# Tuning an antibody Fv against 3-hydroxyanthranilate 3,4-dioxygenase

The surface this Fv covered on 3-hydroxyanthranilate 3,4-dioxygenase was mostly loop, bordered by strands. It offered exposed backbone, aromatic side chains and a scattering of charges. All structures and effects on binding described here were computed, and none was measured at the bench.

Target sequence: MSDTQIIRSAEFIASRAWGALDIANMNGITVRLHWTNQPYTWHINDGEEVFAVMDGEVEMHYRENGEEHIVRLKSGDIFYAGIGTEHVAHPCGEARILVIEKEDSV

Starting design: VH: EVQLVESGAEVKKPGSSVKVSCKASGGSFFNSVFSWVRQAPGQGLEWMGRIIVPLIKTRYAQKFQGRVTITADESTSTAYMELSSLRSEDTAVYYCARNSEGLPGTAMAYWGQGTTVTVSS VL: QSALTQPASVSGSLGQSVTISCTGTSSDVRLGLIRSWYQQHPGKAPNLMIYDTNRQSGVSNRFSGSKSGNTASLTISGLQAEDEADYYCSSLARGNKIVFGGGTKLTVL

This is the structural model for those sequences.
Amino acid sequence: MSDTQIIRSAEFIASRAWGALDIANMNGITVRLHWTNQPYTWHINDGEEVFAVMDGEVEMHYRENGEEHIVRLKSGDIFYAGIGTEHVAHPCGEARILVIEKEDSV
Amino acid sequence: EVQLVESGAEVKKPGSSVKVSCKASGGSFFNSVFSWVRQAPGQGLEWMGRIIVPLIKTRYAQKFQGRVTITADESTSTAYMELSSLRSEDTAVYYCARNSEGLPGTAMAYWGQGTTVTVSS
Amino acid sequence: QSALTQPASVSGSLGQSVTISCTGTSSDVRLGLIRSWYQQHPGKAPNLMIYDTNRQSGVSNRFSGSKSGNTASLTISGLQAEDEADYYCSSLARGNKIVFGGGTKLTVL
């Protein structure tokens, strides 16, 4: 059973930073829309992650080869994080982010 | 400066449960990862699980899956670990630990003083 | 649990150097993931010394970390009496879990 939805990401607000709307679970791959006005925490991915900025902007901090990099993601930009990528997202004000990853990922 | 203060020592009977608290001060509780690590007498460190507070996302070591529950209460800046179906082998010191600022949960820079849990009949 | 192998004990004389190894023994821990080193004195909580290869704030420059392949190493130079402690490595493992090595007891002779 499925219900068709139209999700207007720019209108989504959660009661808590990084609060999410659960959109789909496709055979263990979760699709969630997050709202946030606060940074996440530094973490290391145990699986692949697709991080698509749907509204607002995000300053992504990530580490490669022991060096920290900072990139600004604008609405429409996509950040792909492979296994072992250390990163943290810093919203610039409010942001809405579509996250696609394995169930039970961080 | 981040400080972690754990609840007091507990003596429990086999088959019961224990819930240890870890009150944090300093730093941002919301932007934290808390791990629970135990150490039985004369033994090494054993990671039990962790919670990523922003998403309230937990992960447990396989050995404890189904017996451990890790939670966090933002209003009191307190992390909790509850271990059920206690056995004598669960006698240990239980530590809470928090990540360093600017590092992920694998960098457990701040530690509570440890809570001794003794399981005896 | 046995995903990280450390020697059970090492010893060295005052002023000498010792190296403690930590080797990943399963596919879950050999993905080039970060190794951390903890020092634990009796009756005290562990203290984070090295994250990956980086010394933590307040840690003496006598402590250094390195890694190659599935092996990380902690080297302590200029051994002092207070270095006598248990040392644990840890690593990120598959499933975003953390594992500790079995620990190494350092005796300063």

HC and LC mark the binder's heavy and light chains, numbered sequentially along each chain. Residues without either label belong to the target. Each trial changed the baseline, meaning the best design up to that point, and was compared with it.

## 1. LC N96F

LC N96F ranked far worse. In CDR-L3, LC Asn96 had hydrogen-bonded to the backbone of Ile44, used its own backbone to bond with Asp46, and rested against Asp46 and Val106. The variant could not be placed reliably on the target. Phenylalanine's extra bulk and lack of a hydrogen-bonding side chain probably made it a poor partner for exposed backbone.

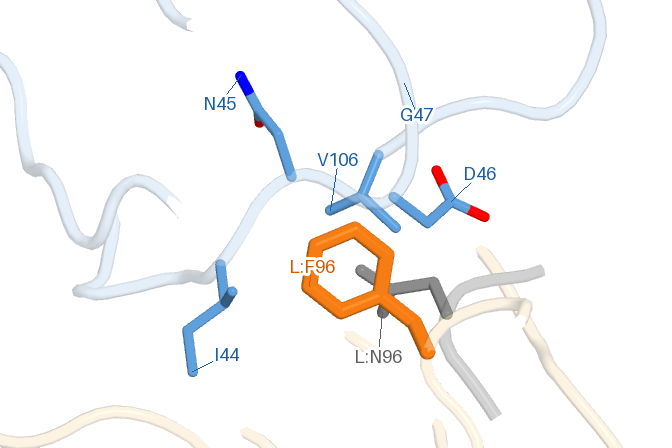
LC N96F is shown with the old side chain in gray, the new one in orange, and target residues including Ile44, Asp46 and Val106 in blue. The close-ups each come from a single predicted structure, whose polar contacts are dashed; the text follows the consensus of the predictions, so the two can differ.

## 2. LC L31N

LC L31N produced a large predicted loss. LC Leu31, in CDR-L1, had only grazed Ile83, yet the asparagine variant had no dependable binding mode. So slight a contact did not explain the result, though the leucine may have helped shape its own loop.

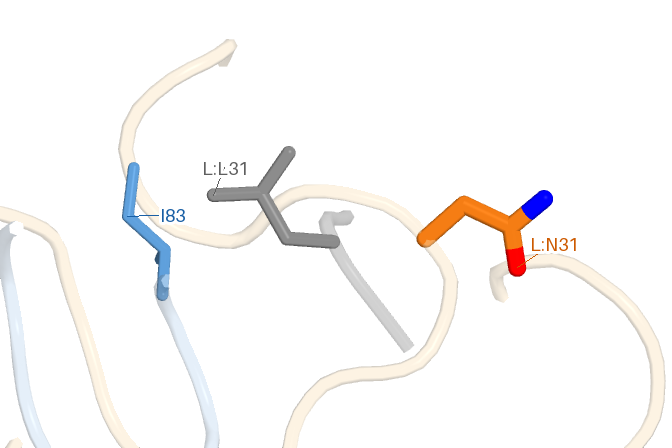
The LC L31N variant is laid onto the earlier design's pose, beside target Ile83.

## 3. HC P104S

HC P104S was predicted to be tolerated, ranking about level with the baseline. HC Pro104, in CDR-H3, had nestled against Trp42, His43, Ile44 and Glu86, whereas serine retained only His43. The proline's wider contacts were apparently dispensable when another small residue took its place. With no advantage to the change, proline stayed.

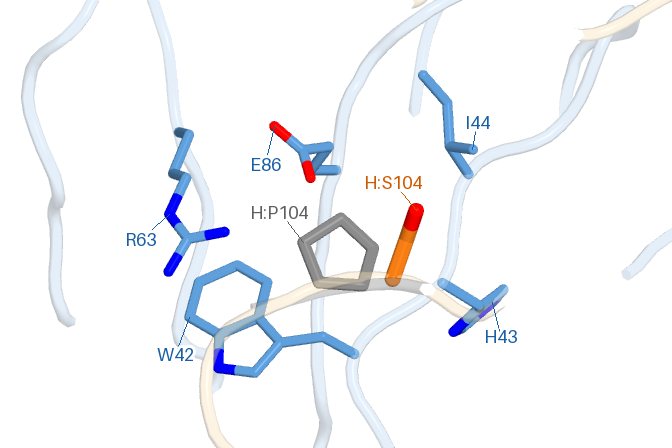
HC P104S is shown among target Trp42, His43, Ile44, Arg63 and Glu86.

## 4. LC Y51A

With LC Y51A, the modelled interaction got much weaker. LC Tyr51, a framework residue, had lain against Glu86 and hydrogen-bonded to it. No trustworthy complex emerged with alanine. A tyrosine hydroxyl is a good donor for a carboxylate, and losing both that group and the ring's reach was the likely cause.

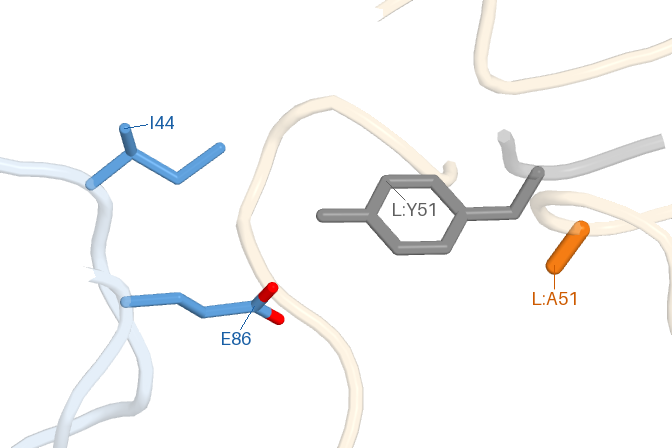
LC Y51A is shown with target Ile44 and Glu86.

## 5. HC F30S

HC F30S was predicted to be severely damaging. The ring of HC Phe30, in CDR-H1, had covered a patch formed by Arg16, Ala17, Trp18 and Gln38. With serine, the Fv's placement became uncertain. A small polar side chain presumably could not replace that broad hydrophobic contact.

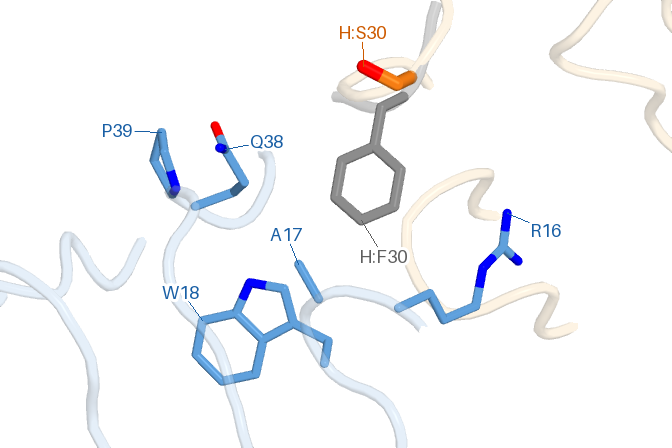
HC F30S is shown against target Arg16, Ala17, Trp18, Gln38 and Pro39.

## 6. HC G102D

HC G102D ranked better and became the baseline. Like the glycine before it, HC Asp102 in CDR-H3 hydrogen-bonded to Arg63 through its backbone. Elsewhere, LC Leu92 gained contact with Asp46, while LC Asn96 gained a hydrogen bond to Asn45 and lost its packing against Asp46 and Val106.

An acid near an arginine suggests a salt bridge, but none appeared. Replacing flexible glycine may instead have steadied the loop, although the contacts did not settle the question.

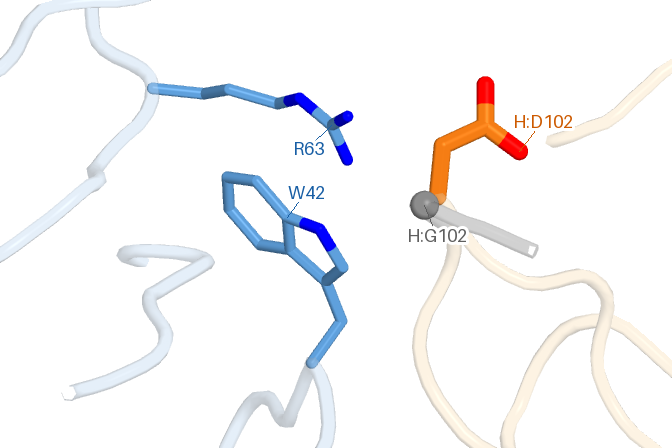
HC G102D is shown beside target Trp42 and Arg63.

## 7. HC S32R

A large predicted loss followed HC S32R. HC Ser32, in CDR-H1, had made only marginal contact with Thr41, and the arginine variant gave no credible docked arrangement. One possibility was that the long side chain lacked room and disturbed the hydrogen bonds of neighbouring HC Asn31.

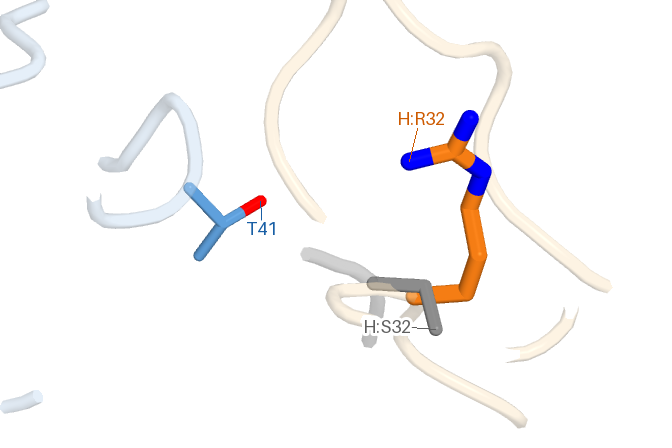
HC S32R is shown next to target Thr41.

## 8. HC L103F

HC L103F ranked worse. Both leucine and phenylalanine at this CDR-H3 position merely brushed Trp42 and Arg63, so the larger ring added no useful contact. Meanwhile, LC Leu92 lost its contact with Asp46. That hinted at a small shift across the interface, but the cause of the loss remained unclear.

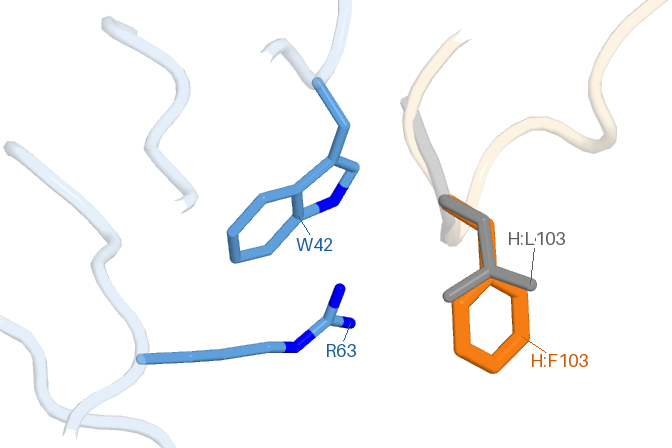
HC L103F is shown near target Trp42 and Arg63.

## 9. HC P104K

HC P104K made the modelled interaction far weaker. Proline's fit against Trp42, His43, Ile44 and Glu86 gave way to a complex too uncertain to interpret. Since serine had been tolerated, losing proline was unlikely to be the whole problem. Lysine's length or charge probably suited the site poorly, even with Glu86 nearby.

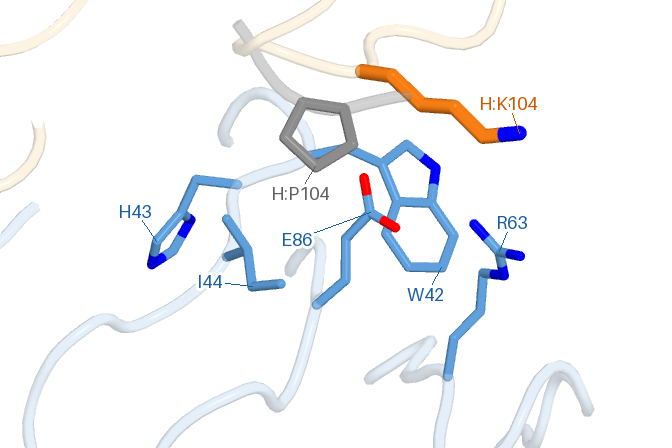
HC P104K is shown with target Trp42, His43, Ile44, Arg63 and Glu86.

## 10. HC P104W

HC P104W ranked far below the baseline. Proline had fitted against Trp42, His43, Ile44 and Glu86, but with tryptophan the Fv found no well-defined position. Tryptophan is uncharged, so this result and the lysine one together pointed to limited space.

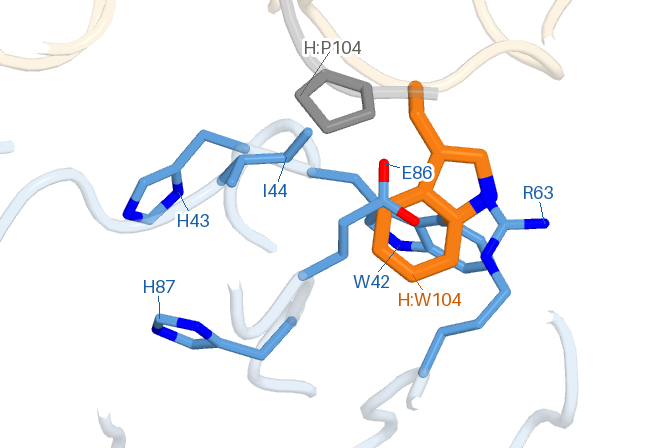
HC P104W is shown amid target Trp42, His43, Ile44, Arg63, Glu86 and His87.

## 11. HC D102Y

HC D102Y left the ranking essentially unchanged, and aspartate was kept. Tyrosine preserved the backbone hydrogen bond to Arg63, although LC Asn96 lost its bond to Asn45. That such different side chains fared alike suggested that the predicted gain in trial 6 owed more to replacing glycine than to adding negative charge.

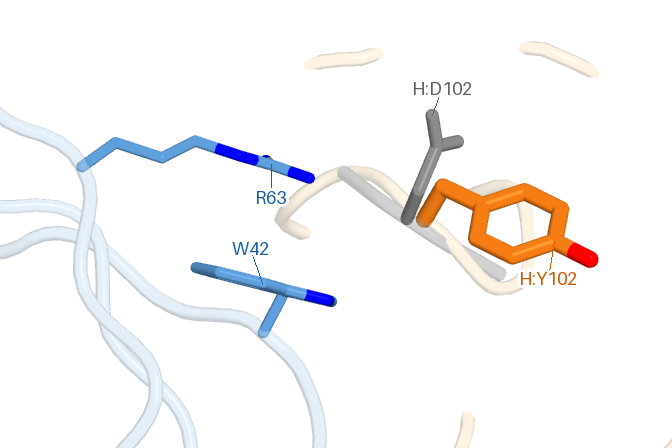
HC D102Y is shown alongside target Trp42 and Arg63.

## 12. HC L55E

HC L55E was predicted to be advantageous and was carried forward. In the baseline, HC Leu55 in CDR-H2 had leaned on Tyr40. Glutamate kept that contact, hydrogen-bonded to Tyr40, reached His34 and formed a salt bridge with Arg32. Its carboxylate plausibly satisfied polar groups that leucine could not, while its methylene groups still supplied packing.

Nearby, HC Pro54 gained contact with Thr41, and HC Lys57 formed a salt bridge with target Glu101. The design ranked better despite losing the packing of HC Arg59 against Asp104, that of LC Leu92 against Asp46, and the bond from LC Asn96 to Asn45.

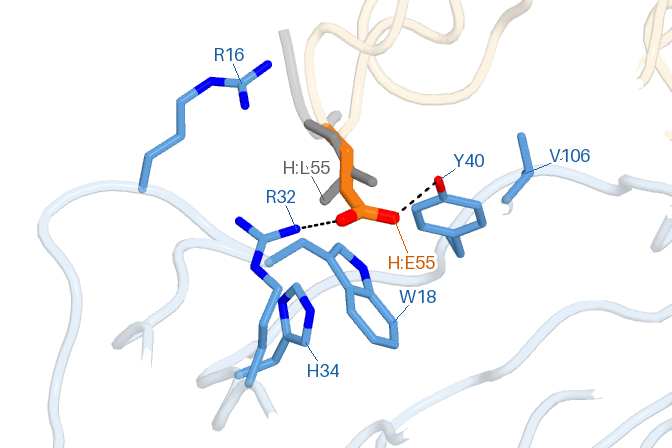
HC L55E is shown with target residues including Trp18, Arg32, His34 and Tyr40.

## 13. HC P54Y

HC P54Y brought a large predicted loss. HC Pro54, in CDR-H2, had sat against Tyr40 and Thr41, with its backbone bonded to Arg16. Tyrosine kept that bond, spread over Ala17, Trp18, Gln38, Pro39 and Tyr40, and hydrogen-bonded to the Pro39 backbone.

However, HC Phe30 lost Trp18 and Gln38, and HC Asn31 lost its own bond to Pro39. The tyrosine seemed to compete for surface that CDR-H1 already covered, and removing proline may also have loosened CDR-H2.

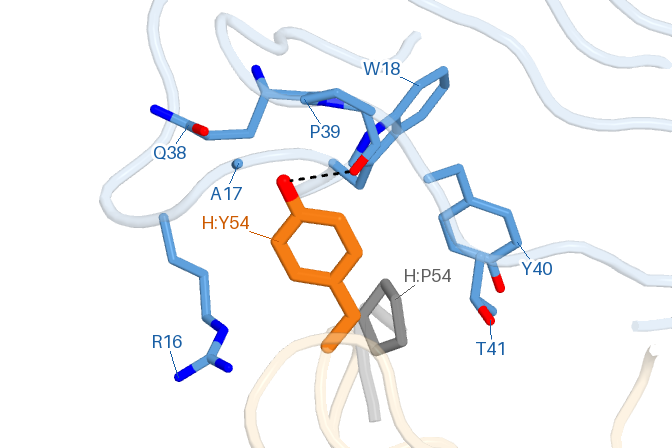
HC P54Y is shown against target Arg16 to Trp18 and Gln38 to Thr41.

## 14. HC P104W

HC P104W, now made on the baseline containing HC Glu55, ranked worse. Proline had contacted Trp42, His43 and Glu86, whereas tryptophan only skimmed Arg63 and Glu86.

The surrounding contacts rearranged. The backbone of HC Asp102 switched its hydrogen bond from Arg63 to Trp42, the backbone of HC Leu103 took over Arg63, and HC Thr106 met His43. HC Glu55 also lost contact with His34. CDR-H3 appeared to have shifted to accommodate a ring too large for proline's place.

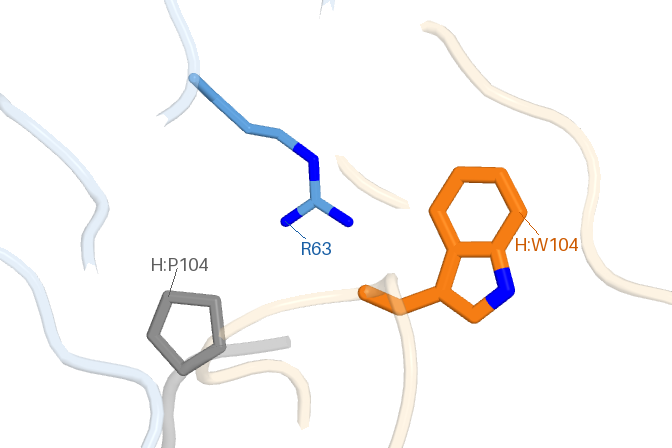
HC P104W is shown near target Arg63, with the old binder laid onto the new pose.

## 15. HC N31R

With HC N31R, the modelled interaction got stronger, and the change was kept. HC Asn31 had hydrogen-bonded to the backbones of Pro39 and Tyr40, and through its own backbone to Thr41. Arginine retained the Tyr40 and Thr41 bonds but lay against Pro39 instead of bonding to it. HC Arg59 also regained its packing against Asp104. The longer side chain may have helped by covering more surface while still donating a hydrogen bond.

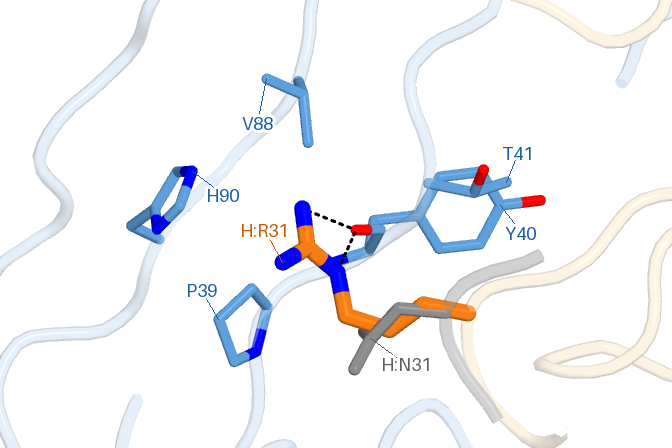
HC N31R is shown with target Pro39, Tyr40, Thr41, Val88 and His90.

## The final design

The best design overall carried HC G102D, HC L55E and HC N31R, and it ranked far better than the start.

Final design: VH: EVQLVESGAEVKKPGSSVKVSCKASGGSFFRSVFSWVRQAPGQGLEWMGRIIVPEIKTRYAQKFQGRVTITADESTSTAYMELSSLRSEDTAVYYCARNSEDLPGTAMAYWGQGTTVTVSS VL: QSALTQPASVSGSLGQSVTISCTGTSSDVRLGLIRSWYQQHPGKAPNLMIYDTNRQSGVSNRFSGSKSGNTASLTISGLQAEDEADYYCSSLARGNKIVFGGGTKLTVL

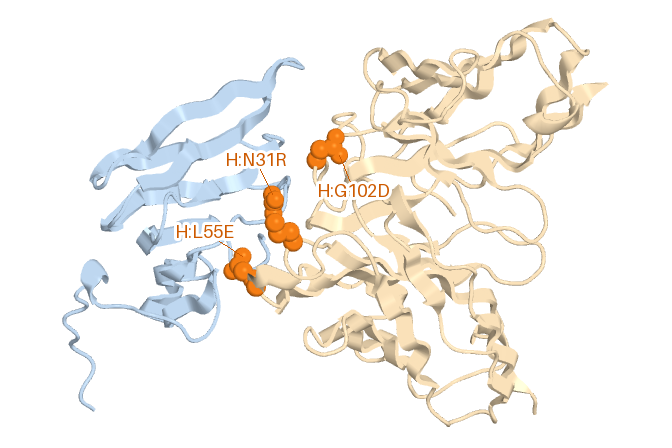
The whole final complex is shown with the target in pale blue, the binder in pale orange, and the side chains that differ from the start as orange spheres.

## What this target wanted from a binder

The predictions favored a binder that followed the target loop from Gln38 to Asp46, combining hydrogen bonds to its backbone with close packing. In CDR-H1, that meant an aromatic ring at HC 30 against Trp18, a long hydrogen-bond donor at HC 31, and a small residue at HC 32. In CDR-H2, they favored proline at HC 54 and glutamate at HC 55, facing Arg32, His34 and Tyr40.

In CDR-H3, HC 102 bonded to Arg63 through its backbone and did about equally well as aspartate or tyrosine. Leucine was preferred to phenylalanine at HC 103, and HC 104 needed to stay compact, as proline or serine. On the light chain, the predictions favored LC Tyr51 against Glu86, LC Asn96 against the Ile44 backbone, and LC Leu31 despite its minimal contact.

The changes to avoid, by these predictions, were adding bulk at HC 32, HC 54, HC 104 or LC 96, stripping the ring from HC Phe30 or LC Tyr51, and gaining contacts for one residue at its neighbours' expense.